This site asks a binder to cover two chemically different surfaces. One is a greasy N-terminal helix, and the other is a set of strands and loops where aromatic and aliphatic side chains lie among charged ones. Both belong to a putative ATP-dependent zinc protease domain-containing protein from Rhodospirillales. All structures and binding changes here are computed predictions, and none has been observed experimentally.

Target sequence: MTPRMPVIFGLWAALMTGAASVQADGALKTTGLIETVRIQPEAIDIRAKVDTGAENSSLDTRDWQTFEREGVAWIRFTLRLDNGGRRTLERPLHRMAEIHRAGSTQNRPVVLMTLCVGDIARAVEVNLAERPKLTYRMLLGASFLTGAYVVDVSQSGLTHPTCDEAAK

Starting design, a four-helix minibinder of 85 residues: DLEAFLKQMKKFLDSNDLDRADILLLTLAYRVKRKRKDKEDKSENSKKIIYIFEKAAILFEKDPSFAKSALEKFISDLEKLIRSQ

A model of the two together, with the target as the first chain:
Amino acid sequence: MTPRMPVIFGLWAALMTGAASVQADGALKTTGLIETVRIQPEAIDIRAKVDTGAENSSLDTRDWQTFEREGVAWIRFTLRLDNGGRRTLERPLHRMAEIHRAGSTQNRPVVLMTLCVGDIARAVEVNLAERPKLTYRMLLGASFLTGAYVVDVSQSGLTHPTCDEAAK
Amino acid sequence: DLEAFLKQMKKFLDSNDLDRADILLLTLAYRVKRKRKDKEDKSENSKKIIYIFEKAAILFEKDPSFAKSALEKFISDLEKLIRSQ
């Protein structure tokens, strides 16, 4: 029996076959207000604030730059880790989004990211913004939570990323 | 747009950059699935693309040691579909 699969390759297959509904087979799991998110395939762990008030997730990033690679638009961006380190990531540019707040409009790049919380991995849209005042690098939005998690705002750290571990 | 994605996936496979090839594969699968879900595209081409994705997923699950071969077959099958139009 071979219980292991590369997370990203299995995830696209689940998207195509509709197997994502099996992950939400009647019982929602619980997150607290602050949870560890593993970004894949790079296996980068960051703390995120769970934000039920936002449909899409948001990532605090700096020094992003769009570029074209043989007809495909990409974006390169820098993530500051909880330990103070930096990682440069590249993703296809999915779209530009208009974000309206406090009487102004911002255009934010949106990328598709595979995020792992507990044993659930999902590909979700993530907008990129400079958010220097936020405590956490990521706000984890409803598109990740729906059908998988409910939120207990009185708790934190209920989950640990295990999506790239073999199933038992 | 599909042709550009496939050419780039092939380039990443040729240079053994499986992570970037997988990122493109996931991006394409996500976009195809959302178009289907919006009831916008029930064409025979959409069905063929989904079938090709499903075959690649089955090959990969059968033996993960063939991950590169599965991606190569996926690219080849989609290239044939594009040329047949």

Mutations always refer to the binder. Each mutant is made from, and compared with, the parent sequence, meaning the best design so far.

## Mutant 1

Predicted affinity after Ile50Glu + Ala56Leu + Phe60Tyr is essentially unchanged. In helix 3, Leu56 adds target Phe9 to the alanine's contact with target Trp12. Tyr60 stays on Phe9 and hydrogen-bonds to the backbone of target Met5, while Glu50 only grazes the target. The extra contacts bring no net benefit, and the starting design remains the parent.

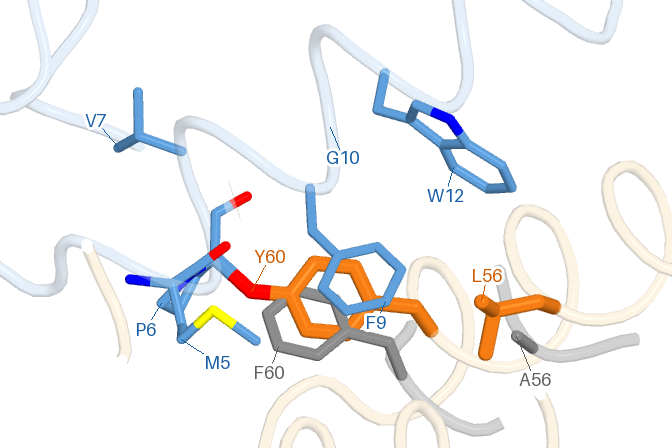
Phe60Tyr and Ala56Leu near target Met5, Phe9 and Trp12, with old side chains gray, new ones orange and target residues blue. Here and below, any dashes link polar atoms that lie close in one sampled model; the discussion ignores those that don't recur across predictions.

## Mutant 2

The Asp22Pro + Ala57Val mutant seems, in the model, to bind less strongly than the parent. Pro22 retains little of the aspartate's contact with target Ile8, and position 57 moves from target Ala13 to Trp12. Proline lacks a backbone NH and may disturb helix 2, though the valine could also contribute.

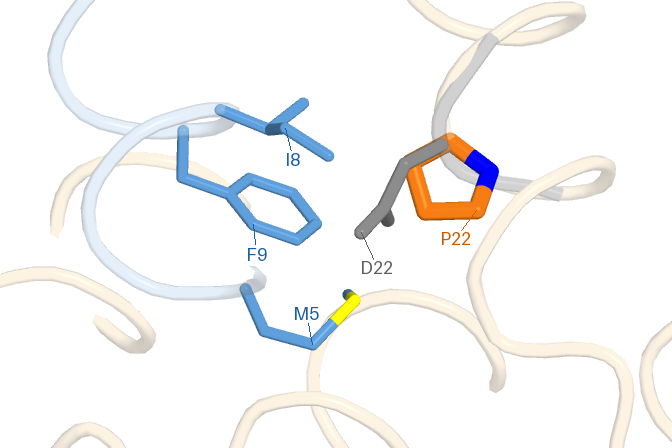
Asp22Pro beside target Met5, Ile8 and Phe9.

## Mutant 3

Computationally, the binder carrying Gln8Tyr + Leu24Ile + Thr27Ile compares very unfavorably with the parent. In the parent, Gln8 hydrogen-bonds to target Trp74 and the backbone of Arg69, Leu24 rests on Trp74, and Thr27 meets target Pro92. The mutant has no reliable docked arrangement, so crowding against these strands is only a guess.

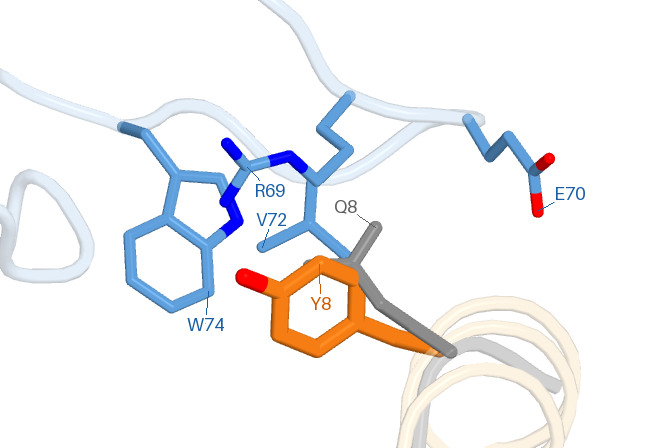
Gln8Tyr, overlaid on the parent's pose, with target Arg69, Glu70, Val72 and Trp74.

## Mutant 4

Next to the parent, Phe5Trp + Leu26Val is predicted to bind equally well. The larger ring in helix 1 keeps target Val72 and reaches Pro92. Val26 gives up the leucine's firm contact with target Ile8, Leu11, Trp12 and Ala123. Either the changes offset each other or neither matters much.

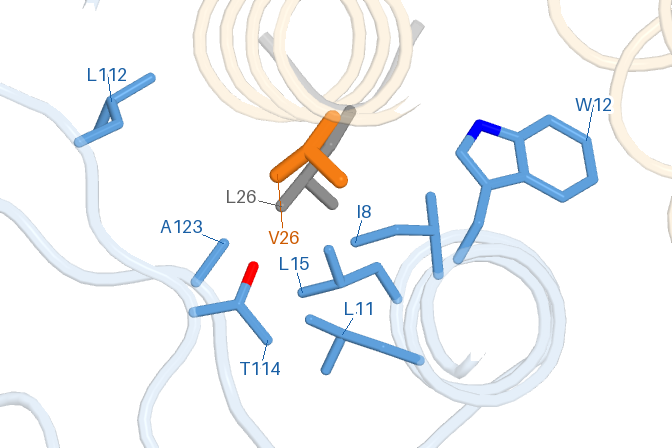
Leu26Val among target Ile8, Leu11, Trp12 and Ala123.

## Mutant 5

Modelled affinity after Leu24Phe + Leu25Phe + Phe60Leu falls sharply. Phe24 adds target Pro92 to Trp74, but binder positions 25, 60 and 71 all lose target Phe9, with Leu60 moving to Ile8. Poorer cover of the target helix or excess bulk in helix 2 could be responsible.

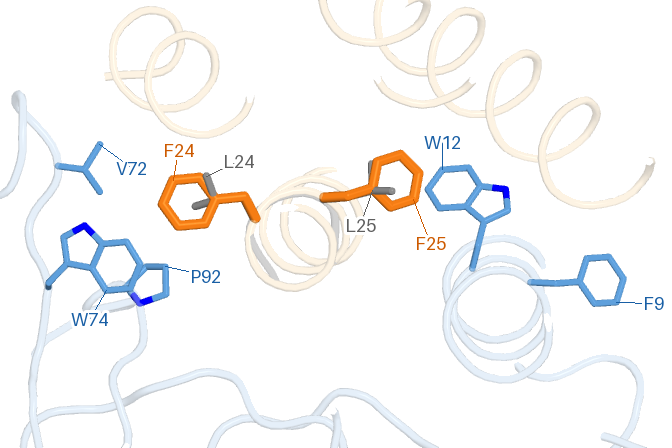
Leu24Phe and Leu25Phe with target Phe9, Trp12, Trp74 and Pro92.

## Mutant 6

Gln8Ala + Leu26Ile + Tyr30Phe appears to leave predicted binding about where it was. Ala8 gives up the glutamine's hydrogen bonds and sits against target Glu70, while Ile26 only brushes the leucine's partners. Phe30 still lies on target His94, Leu112 and Glu125, without the hydrogen bond to Glu125. These polar bonds seem dispensable, at least in this combination.

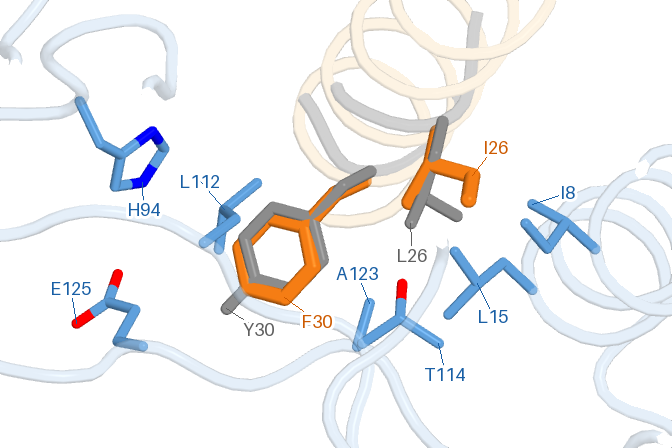
Tyr30Phe and Leu26Ile near target His94, Leu112, Ala123 and Glu125.

## Mutant 7

In the calculation, Asp19Thr + Ile23Met compares favorably with the parent. Met23 keeps the isoleucine's contacts with target Pro41, Arg91 and Pro92 and extends to Trp74. Binder Arg20 also settles on Trp74, and Leu24 gains Pro92. A flexible, unbranched side chain plausibly fits this hydrophobic patch better.

Thr19 touches target Pro41 more lightly than the aspartate did, but removes a negative charge near target Glu42, so either mutation may help. Both are carried forward in the new parent.

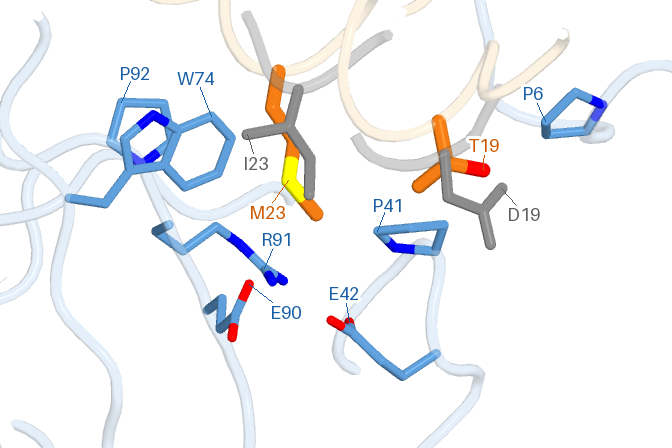
Ile23Met and Asp19Thr with target Pro41, Glu42, Trp74, Arg91 and Pro92.

## Mutant 8

Against this parent, Phe5Trp + Gln8Ala is expected to bind equally well. Trp5 again reaches target Pro92, and Ala8 again trades hydrogen bonds for contact with target Glu70. Binder Phe12 and Arg20 close in on target Arg69, which may compensate. Neither mutation is kept.

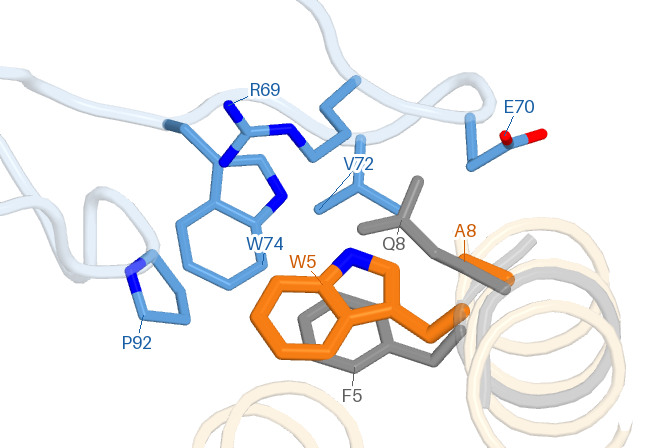
Gln8Ala and Phe5Trp beside target Arg69, Glu70, Val72 and Pro92.

## Mutant 9

Predicted affinity after Gln8Arg + Asn16Pro is greatly reduced. No dependable pose emerges, so the new contacts are unknown. Arg8 would put a long cation near target Arg69, and Pro16 would constrain a binder loop where the asparagine only skims target Pro3. Either could be harmful.

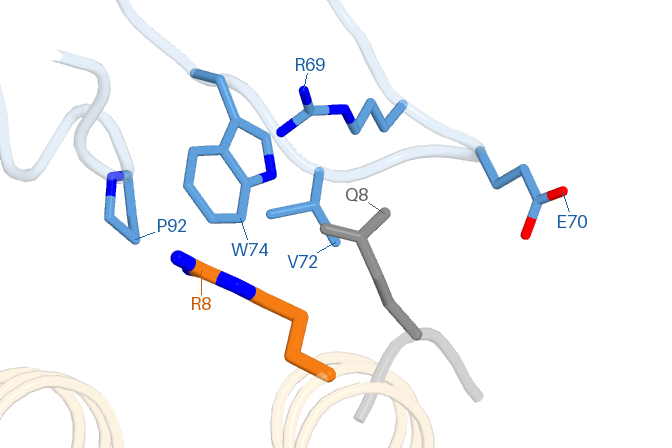
Gln8Arg, superimposed on the parent's pose, near target Arg69, Glu70 and Trp74.

## Mutant 10

It seems from the model that Phe5Trp + Ser15Arg + Arg34Tyr binds about as strongly as the parent. Position 15 makes no lasting contact before or after, and Tyr34 finds target Leu15 where the arginine had no steady partner. Trp5 spans target Val72 and Pro92 once more, and in three combinations it has brought no net gain.

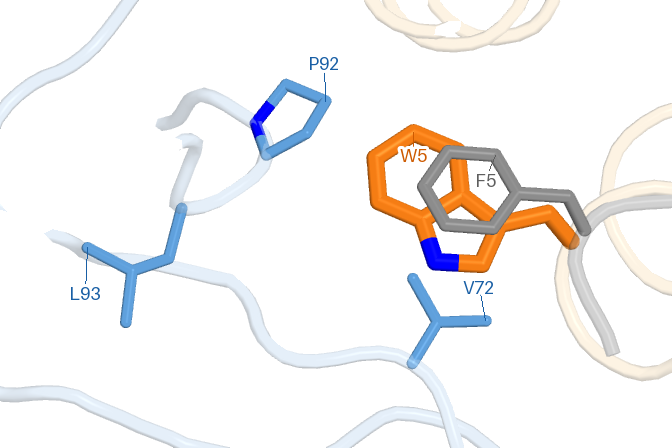
Phe5Trp with target Val72, Pro92 and Leu93.

## Mutant 11

Computationally, the binder with Lys11Trp + Glu54Lys is comparable to the parent. Trp11 loses the lysine's salt bridge to target Glu70 and finds no replacement, while position 54 grazes target Met16 with either charge. The bridge probably contributes little, as is common for exposed ion pairs.

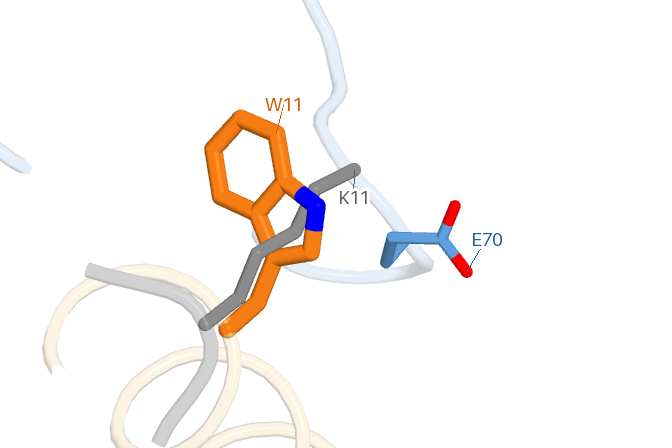
Lys11Trp beside target Glu70.

## Mutant 12

Next to the parent, Arg20Glu + Ala29Val + Ala67Ser is predicted to bind worse. Glu20 stays on target Trp74 but replaces a salt bridge to target Glu90 with a like charge, and binder Met23 loses Trp74. Position 29 moves from target Met16 to Leu15, and Ser67 lets go of target Met5. The charge reversal is a plausible cause, although it also removes a repulsion with target Arg69 and is not tested alone.

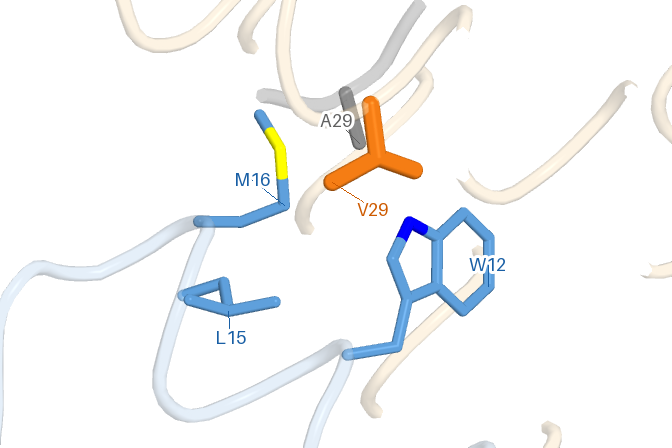
Ala29Val near target Trp12, Leu15 and Met16.

## Mutant 13

Computed affinity after Asn16Ile + Leu24Phe + Ala67Val drops steeply, and the binder cannot be placed with confidence. The parent has Leu24 against target Trp74 and Pro92, and Ala67 against target Met5. Every mutant altering Leu24 has fared much worse, suggesting a need for leucine's shape, but each carries other changes. The same suspicion falls on the loop position Asn16.

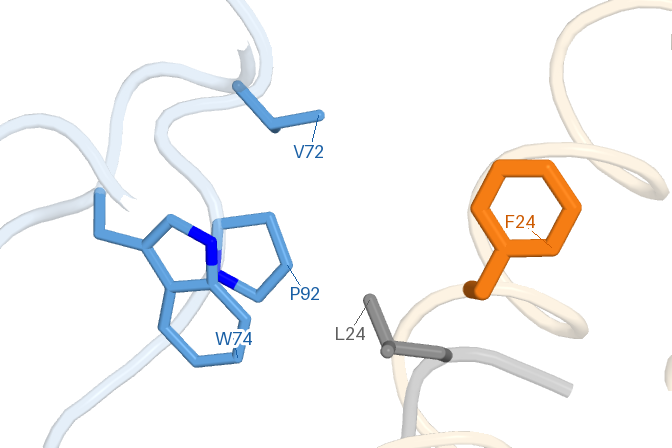
Leu24Phe with target Val72, Trp74 and Pro92.

## Mutant 14

The model suggests that Gln8Val + Phe12Leu + Arg20Trp binds far less strongly than the parent. Trp20 spreads across target Phe67, Arg69, Trp74 and Glu90, but cannot form the arginine's salt bridge. Leu12 loses the phenylalanine's contact with Trp74, and Val8 lies on target Glu70 and Val72 without hydrogen bonds. Since Ala8 tolerates losing those bonds, the likelier causes are valine's branched shape or the changes around Trp74.

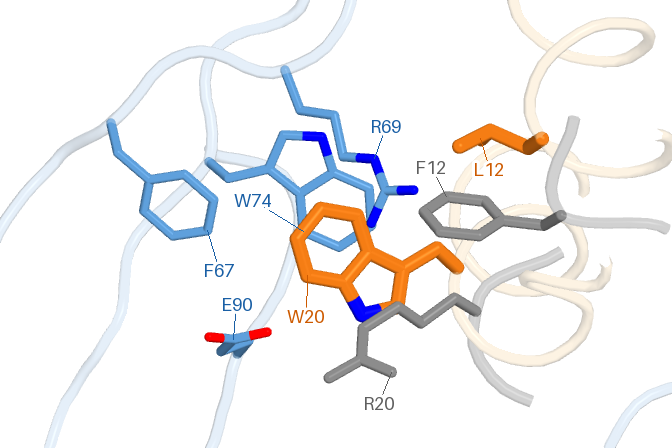
Arg20Trp and Phe12Leu near target Phe67, Arg69, Trp74 and Glu90.

## Mutant 15

In the calculation, Phe53Asn + Leu71Phe compares unfavorably with the parent. The pose shifts, position 53 loses target Met16, and position 71 loses target Phe9. Binder Leu25 and Leu26 also leave target Trp12. A polar residue in helix 3 and a bulkier one in helix 4 may disturb how the bundle holds the target helix.

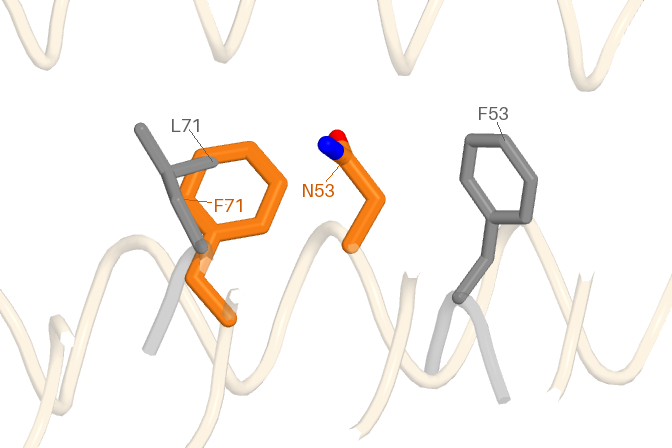
Phe53Asn and Leu71Phe, with the parent overlaid on the new pose and no target residue near enough to draw.

## Mutant 16

Next to the parent, Gln8Ala + Leu26Ile + Phe53Leu is predicted to bind better, and it is carried forward. The pose shifts here too. Ala8 sits on target Glu70 as binder Phe12 and Arg20 gain target Arg69. Ile26 leaves target Trp12 and lightly touches Leu112, Thr114 and Ala123.

Leu53 loses target Met16 just as Asn53 did, so that loss alone is unlikely to explain the previous result. Ala8 and Ile26 have appeared in neutral mutants, which hints at Leu53 or the combination, but the contacts do not clearly explain the gain.

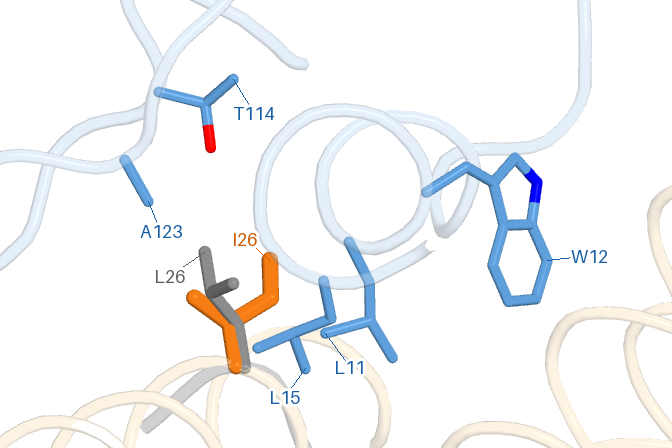
Leu26Ile with target Leu11, Trp12, Leu15, Thr114 and Ala123.

## What the target wants

The best design carries Gln8Ala + Asp19Thr + Ile23Met + Leu26Ile + Phe53Leu. It has a confidently modelled interface and is predicted to bind far better than the starting design.

Final sequence: DLEAFLKAMKKFLDSNDLTRADMLLITLAYRVKRKRKDKEDKSENSKKIIYILEKAAILFEKDPSFAKSALEKFISDLEKLIRSQ

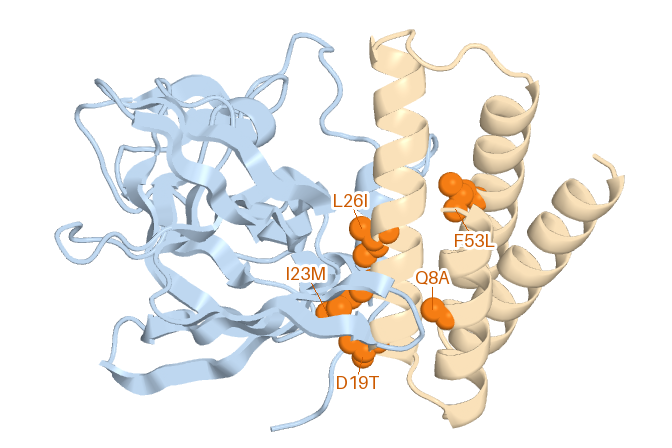
The final complex, with the target pale blue, the binder pale orange and side chains changed from the start as orange spheres.

The predictions favor close hydrophobic cover of target Trp74 and Pro92, supplied by an aromatic Phe12, a flexible Met23 and Leu24. Beside them, binder Arg20 both lies on Trp74 and pairs with target Glu90. Position 8 does well with a small alanine, and an aromatic ring at position 30 covers target His94 and Leu112, with binder Arg31 hydrogen-bonding to His94.

On the target's N-terminal helix, the models favor nonpolar partners, with binder Leu25 on Leu11, and Phe60, Ala67 and Leu71 around Ile8. These pairings vary between models, so their hydrophobic character is a safer guide than their exact geometry.

The predictions discourage proline at binder position 22, tyrosine, arginine or valine at 8, asparagine at 53, and replacing Asn16, Arg20 or Leu24, though all this evidence comes from combined mutations. Extra peripheral contacts, such as those of Trp5, bring no predicted gain in the combinations tried.